The target was a flavin reductase like domain-containing protein.

Target sequence: MNLLTPIDGETDLRRVFSRFPTGVTALCAMDQDAPVGMTASAFVAISITPPLVSVCIKHGSATWRQLRSFGRIGISFLGASHAATARQLAQKGGDRFQGLGYETTPDGAVFLTDAGAWLDCSVEQEIAAGDHDIILFRLHRATTAEEIMPLVFHSSVFHTLTPIG

Starting minibinder: SAARRRAILDLLRDIYDALWEADPFGDAYAVVDEDNMIIDVLGNTGALTVRRNPDGSYTITIDADIDDDLAARIEARVAAALEKFDQ

The two are predicted to dock like this:
């Protein structure tokens, strides 16, 4: 720790940030008859009363511009089986949801099957923070699947968990 | 190995730098399969894959809504990074 370096254009911040393990979420909603979605790893639980969560999203995201207009957005906590799903949601063009298991709600939220939790949310606030927005979501309904092990992202590798004895 | 892992992280930095200005790679993160030498870089609406072929060459695949000139520049920069990585 005695060799801290100043932050400048030569510091690899992505390498630094990758040292912090995260889960992976999928933010999905129906655009009329077609689902739209994106993955995000910068999820934070914010508040219980009121129930709030957040996701950080880089400025200029075309998928977020589409999602932010909907009344409800489903947030799925991806499970250990979702590594290929995360790759598929990142692809351009075609039907990114082809072959994916998902369910919809009457209010337009979309939830991926086999996830560890499902959060039915609406956008509460968008807060500018440098080159990202912090998107604050109001949580309306949620449920969990306690048997599903999480998809964990750390050091450029997908992991799951083994309890420490 | 630690030396191999460091080389992979340096390669990832070069790949991220090549993708920085490409909108579909916002909030991009790389997933590495070191044993098979497969790197998937997953952005918001774009994916880039590097795969080492059995003959030692690399296949670079870009699946993103970007113009051909930008795609070519990204491929060239990634190819240069891979050449350095193999040294």
């Amino acid at each position: 720790m005695n060799l801290l370096t100043p932050i400048d254009g030569e510091t690899d911040l992505r390498r630094v940030f990758s040292r912090f393990p995260t889960g992976v979420t999928a933010l999905c909603a129906m655009d009329q008859d077609a689902p739209v979605g994106m993955t995000a790893s910068a999820f934070v639980a914010i508040s219980i009363t009121p129930p709030l969560v957040s996701v950080c999203i880089k400025h200029g995201s075309a998928t977020w511009r589409q999602l932010r207009s909907f009344g409800r957005i489903g947030i799925s906590f991806l499970g250990a089986s979702h590594a290929a799903t995360a790759r598929q949601l990142a692809q351009k063009g075609g039907d990114r949801f082809q072959g994916l298991g998902y369910e919809t709600t009457p209010d337009g939220a979309v939830f991926l099957t086999d996830a560890g939790a499902w959060l039915d949310c609406s956008v509460e606030q968008e807060i500018a923070a440098g080159d990202h927005d912090i998107i604050l979501f109001r949580l309306h309904r949620a449920t969990t699947a306690e048997e599903i092990m999480p998809l964990v992202f750390h050091s450029s590798v997908f992991h799951t968990l083994t309890p420490i004895g | 190995s630690a030396a191999r892992r460091r080389a992979i992280l340096d390669l990832l930095r070069d790949i991220y730098d090549a993708l920085w200005e490409a909108d579909p790679f916002g909030d991009a993160y790389a997933v590495v399969d070191e044993d098979n030498m497969i790197i998937d870089v997953l952005g918001n609406t774009g994916a880039l894959t590097v795969r080492r072929n059995p003959d030692g060459s690399y296949t670079i695949t870009i699946d993103a809504d970007i113009d051909d000139d930008l795609a070519a520049r990204i491929e060239a920069r990634v190819a240069a990074a891979l050449e350095k990585f193999d040294q």

All structures and outcomes here were computed, not measured, with each mutation's effect inferred from a prediction of the interface.

## Design 1

We begin with binder Arg5 to Ser and Gly46 to Met: relative to the start, our running best, predicted binding deteriorated. Arg5, in the first helix, had hydrogen-bonded to the backbone of target Ser155, while loop residue Gly46 had bonded backbone to backbone with target Ala90. The variant could not be placed reliably, so the responsible mutation remained unclear.

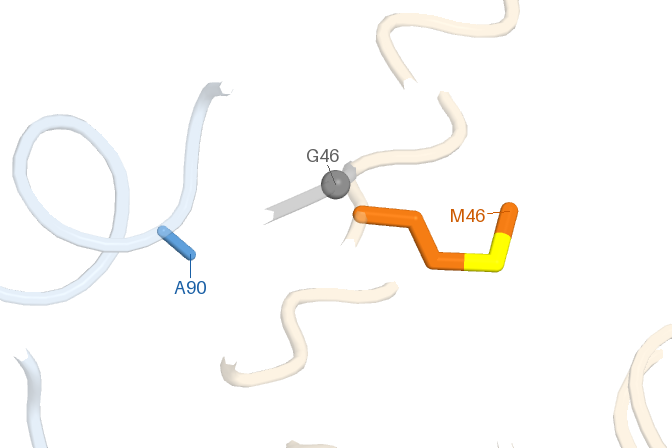
Binder Gly46 to Met beside target Ala90, with the old residue in gray, the new in orange and the target in blue. Throughout, dashed lines are the polar contacts of just the one model drawn; the text goes by what most predictions agree on, which may be fewer bonds.

## Design 2

The variant with Arg5 to Asn and Asp40 to Glu was expected to bind less tightly than the running best. Binder Asp40, on the second strand, had formed a salt bridge with target Arg87. Glutamate kept the charge but lengthened the reach, while asparagine shortened the reach toward target Ser155. Either could have mattered, and no dependable pose emerged.

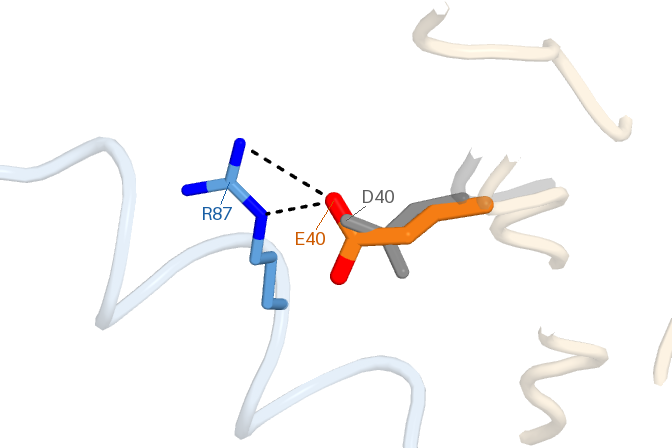
Binder Asp40 to Glu beside target Arg87.

## Design 3

Following Leu9 to Arg, predicted affinity fell below the running best. Leu9, in the binder's first helix, had rested against target Arg15. The new arrangement was uncertain, but putting one positive charge beside another plausibly caused repulsion.

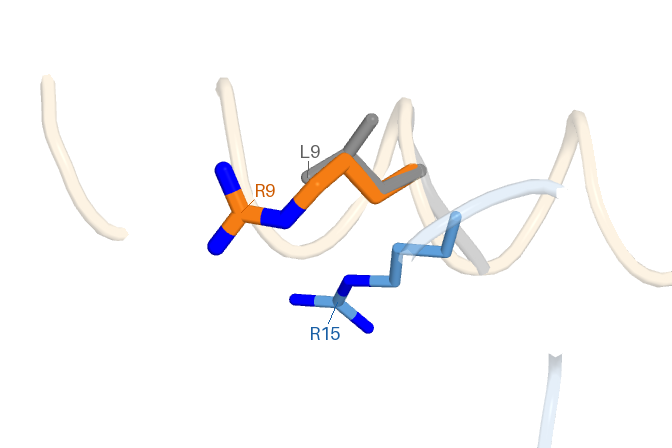
Binder Leu9 to Arg, overlaid on the earlier pose, with target Arg15.

## Design 4

Next came Ala28 to Pro and Leu42 to Phe: against the running best, modelled binding worsened. Binder Ala28, in a loop, had made no lasting target contact, whereas Leu42, on the second strand, had lain against target Arg87 and Ala90. Proline may have strained the loop, or phenylalanine crowded the interface, but there was no trustworthy complex to inspect.

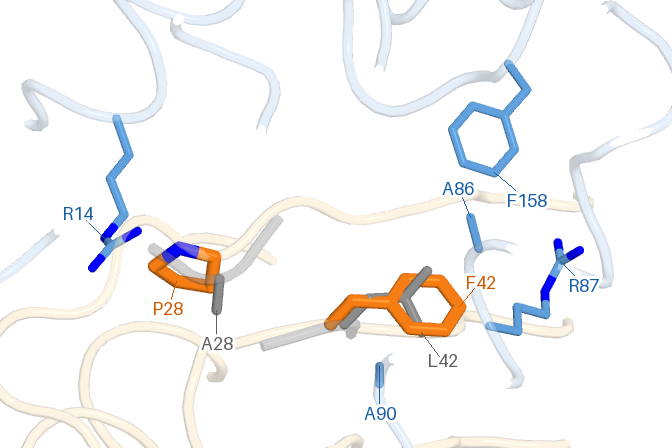
Binder Leu42 to Phe and Ala28 to Pro, superimposed on the earlier pose, with target Arg14, Arg87, Ala90 and Phe158.

## Design 5

The Val32 to Thr variant was predicted to hold the target less tightly than the running best. Val32, on the binder's first strand, had shared a backbone hydrogen bond with target Ser156. Threonine has a similar shape and could in principle keep that bond, so the contacts did not explain why the binder's placement became doubtful.

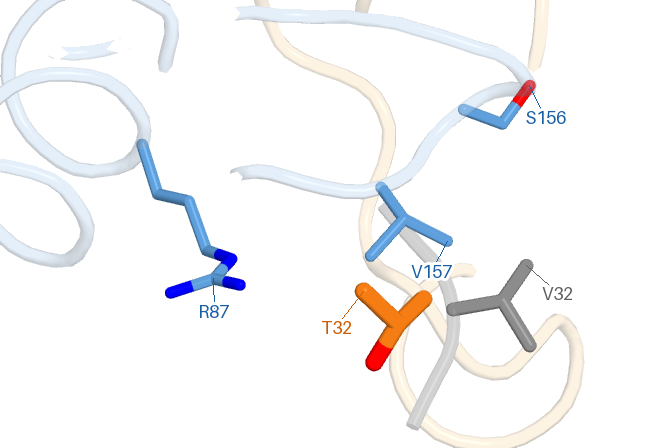
Binder Val32 to Thr with target Arg87, Ser156 and Val157.

## Design 6

After Arg6 to Gly and Ala47 to Ser, computed affinity decreased from the running best. Binder Arg6 had sat near the like charge of target Arg15, and Ala47, on the third strand, had only grazed target Ala90. Glycine removed the charge but may have loosened the first helix. Without a settled pose, that remained conjecture.

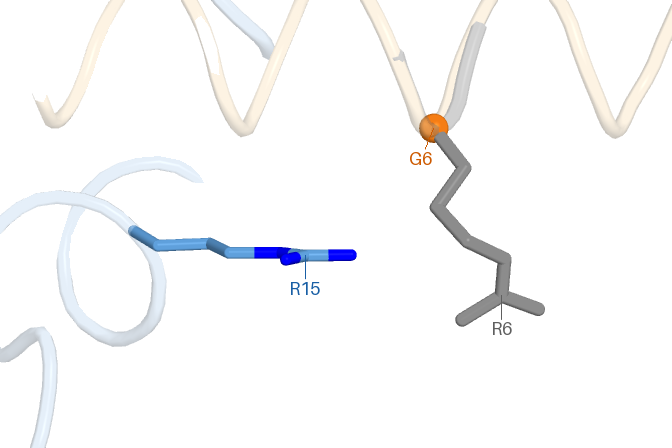
Binder Arg6 to Gly, laid over the earlier pose, with target Arg15.

## Design 7

For Arg13 to His with Thr45 to Trp, predicted binding deteriorated relative to the running best. The binder's helical Arg13 had leaned on target Asp12, and its loop residue Thr45 on target Arg96. No convincing complex resulted. Losing a positive charge near aspartate and forcing a large ring into the loop were both possible causes.

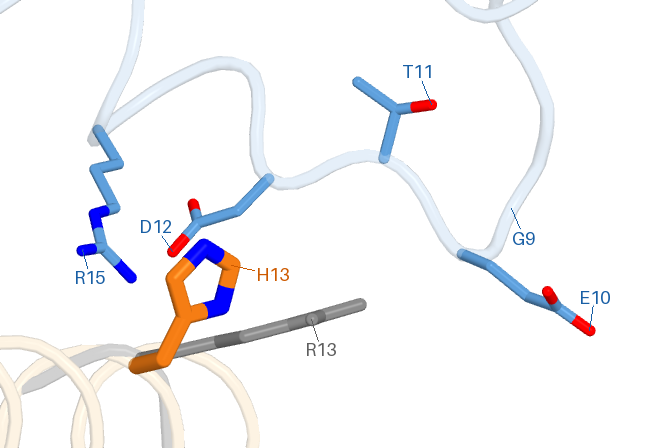
Binder Arg13 to His, overlaid on the earlier pose, with target Glu10, Asp12 and Arg15.

## Design 8

The variant carrying Tyr16 to Arg and Val32 to Ala was expected to bind more weakly than the running best. Tyr16, in the binder's first helix, had packed against target Arg14, which an arginine might repel. Alanine also trimmed the strand beside target Ser156. The modelled placement was too uncertain to separate these effects.

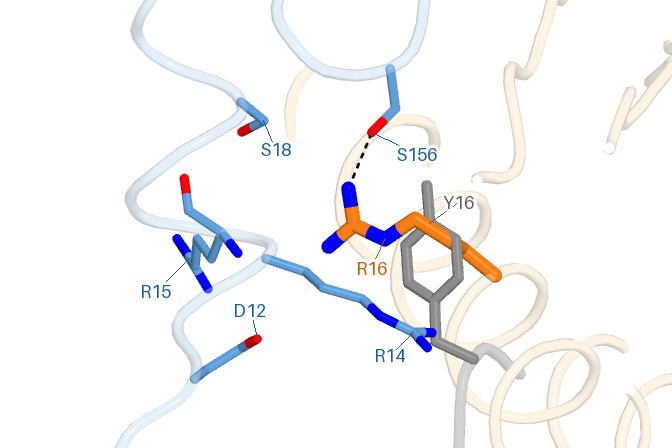
Binder Tyr16 to Arg with target Asp12, Arg14, Arg15 and Ser156.

## Design 9

Following Thr45 to Asp, predicted affinity rose far above the running best. Where threonine had rested on target Arg96, aspartate hydrogen-bonded to target Ser61 and Thr63 and to the backbone of Ala62 and Thr63. Hydroxyls and backbone amides make good partners for a carboxylate, which probably explained the gain.

Elsewhere, binder Asp23 gained a salt bridge with target Lys58, and binder Tyr29 and Asn44 gained hydrogen bonds to target Thr39 and Thr63, respectively. This design became the running best.

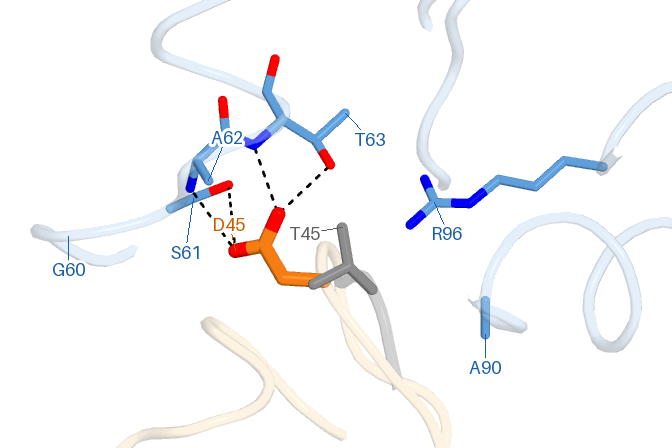
Binder Thr45 to Asp with target Ser61, Ala62, Thr63 and Arg96.

## Design 10

Then came Asp65 to Asn: relative to the running best, modelled binding deteriorated sharply. This binder loop residue had only brushed target Lys92, and the variant had no reliable pose. Lost charge attraction may have contributed, but such light contact hardly explained so large a drop.

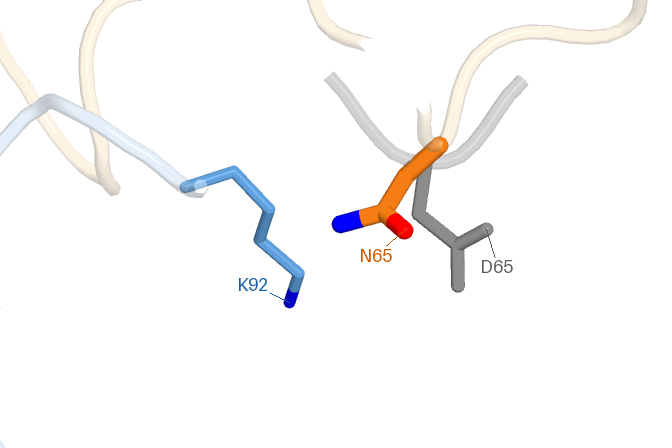
Binder Asp65 to Asn, superimposed on the earlier pose, with target Lys92.

## Design 11

The variant with Leu9 to Glu and Leu42 to Pro was predicted to bind far less tightly than the running best. The binder's Leu9 had packed against target Arg15, and its Leu42 against target Arg87 and Ala90. Both hydrophobic side chains were replaced, and proline may also have disrupted the second strand. The new contacts could not be established.

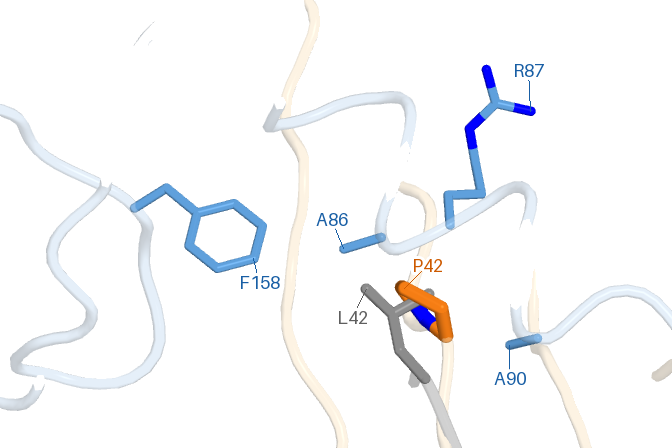
Binder Leu42 to Pro with target Ala86, Arg87, Ala90 and Phe158.

## Design 12

With Trp20 to Asp and Tyr29 to Met, computed affinity increased over the running best. In the binder's first helix, Trp20 had only skimmed target Arg14, Lys58 and Asp131, whereas aspartate formed salt bridges with that arginine and lysine. On the first strand, methionine gave up tyrosine's hydrogen bond to target Thr39, kept the packing against target Phe153 and Phe158, and reached target Val24.

A flexible, nonpolar side chain plausibly suited that patch, although neither mutation was tested alone. Both were carried forward, despite losses that included binder Asp23's salt bridge.

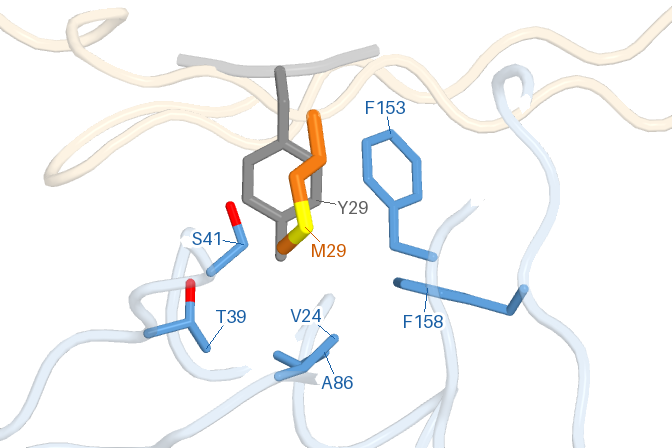
Binder Tyr29 to Met with target Val24, Thr39, Phe153 and Phe158.

## Design 13

Next were Asp20 to Trp and Ala47 to Ile: against the running best, predicted binding improved. The restored tryptophan traded aspartate's salt bridges for packing against target Arg14, Lys58 and Asp131, while binder Asp17 took up a bridge to that arginine. Isoleucine lay against target Arg87, Ala90 and Gln91, apparently filling space that alanine had left open.

Both mutations were kept. Since improvements had accompanied swaps in both directions at binder position 20, its preference remained unresolved.

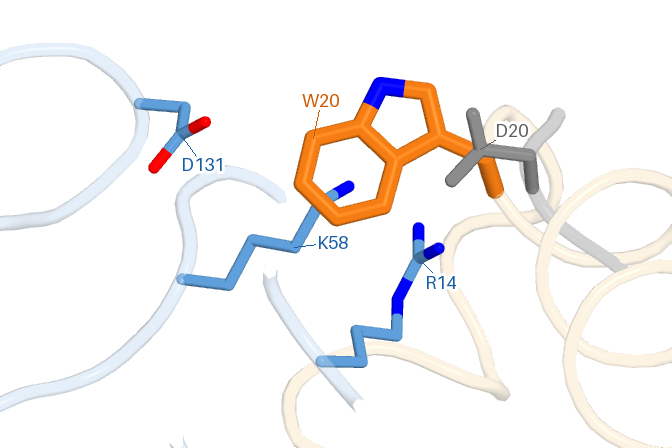
Binder Asp20 to Trp with target Arg14, Lys58 and Asp131.

## Design 14

The Val31 to Ala variant was expected to bind less tightly than the running best. Alanine still touched target Phe158, but its neighbors on the binder's first strand, Ala30 and Val32, lost their backbone hydrogen bonds to target Ser156. Valine's branched side chain probably helped hold the strand in position.

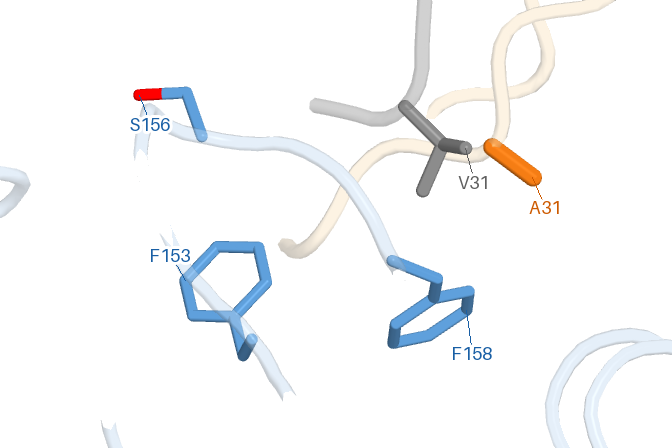
Binder Val31 to Ala with target Phe153, Ser156 and Phe158.

## Design 15

After Asp63 to Glu, predicted affinity stayed about level with the running best. On the binder's fourth strand, aspartate had packed against target Lys92 and hydrogen-bonded to its backbone. Glutamate scarcely reached it, suggesting that those contacts mattered little. Asp63 was retained.

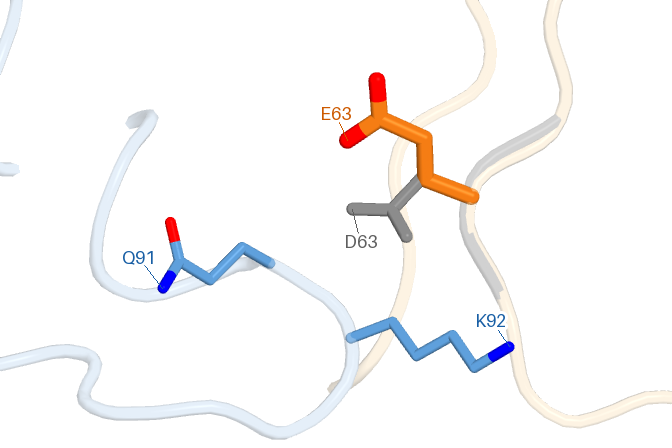
Binder Asp63 to Glu with target Gln91 and Lys92.

## Design 16

For Val31 to Ser with Ala64 to Glu, modelled binding fell far below the running best. Binder Val31 had rested on target Phe158, while loop residue Ala64 had lightly touched target Lys92. No credible pose emerged. A small polar serine would be a poor partner for the aromatic ring, though glutamate may have shared the blame.

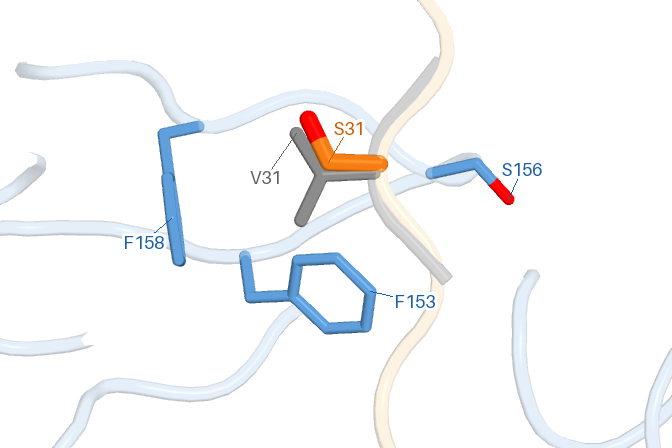
Binder Val31 to Ser, laid over the earlier pose, with target Phe153, Ser156 and Phe158.

## Design 17

The Ala64 to Asn variant was predicted to bind more weakly than the running best. Old and new residues alike made only glancing contact with target Lys92. Binder Asp17 lost its salt bridge to target Arg14, while binder Asp23 gained one to target Lys58. These mixed changes offered no clear explanation.

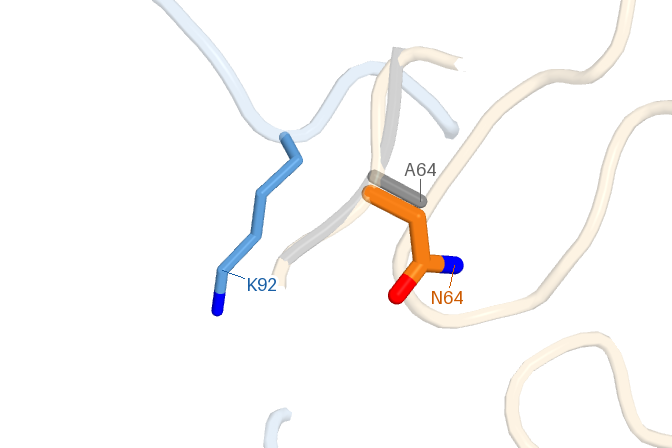
Binder Ala64 to Asn with target Lys92.

## Design 18

Following Arg13 to His and Asp45 to Asn, computed affinity decreased from the running best. Arginine had contacted target Glu10 and Asp12, whereas histidine lay against target Arg14 and Arg15. Asparagine lost aspartate's hydrogen bonds to target Ala62 and Thr63, exchanged a salt bridge with target Arg96 for a hydrogen bond, and bonded through its backbone to target Ala90.

The first strand's bonds to target Ser156 also disappeared. The result fit a preference for negative charge at binder position 45, without isolating it.

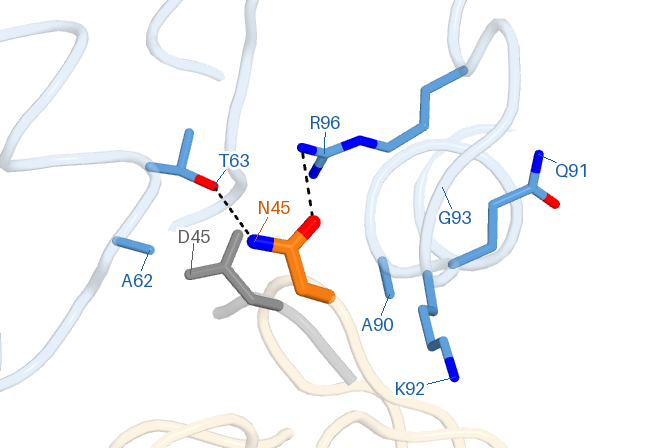
Binder Asp45 to Asn with target Ala62, Thr63, Ala90 and Arg96.

## What the predictions favored

Design 13 ranked best overall, far above the start, and differed from it by Tyr29 to Met, Thr45 to Asp and Ala47 to Ile.

Its sequence: SAARRRAILDLLRDIYDALWEADPFGDAMAVVDEDNMIIDVLGNDGILTVRRNPDGSYTITIDADIDDDLAARIEARVAAALEKFDQ

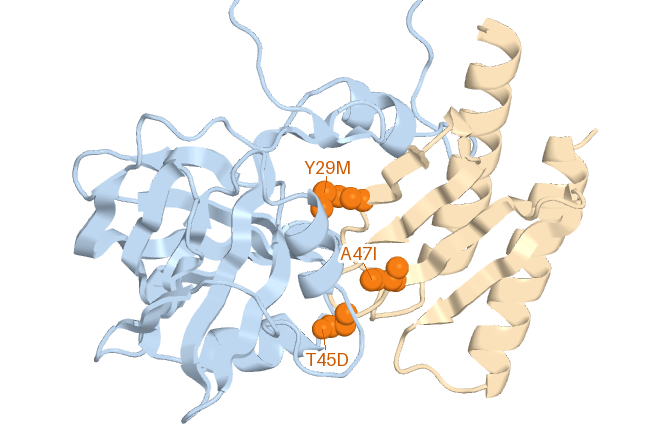
The final complex, with the target in pale blue, the binder in pale orange and side chains differing from the start as orange spheres.

The predictions most clearly favored aspartate at binder position 45, accepting hydrogen bonds around target Ala62 and Thr63, near Arg96. They also favored nonpolar packing, jointly from binder Met29 against target Val24, Phe153 and Phe158 and binder Ile47 against target Arg87, Ala90 and Gln91. Valines were preferred at binder positions 31 and 32, along the strand bonded to target Ser156, as were leucine at position 9, alanine at 64 and aspartate at 65. Position 63 accepted either acidic residue.

The changes to avoid in the binder were a positive charge facing target Arg15, smaller or more polar replacements for those valines, and neutralizing Asp65. On the weaker evidence of paired mutations, the predictions also discouraged an arginine facing target Arg14, proline or phenylalanine at binder position 42, and a bulky or uncharged side chain at position 45.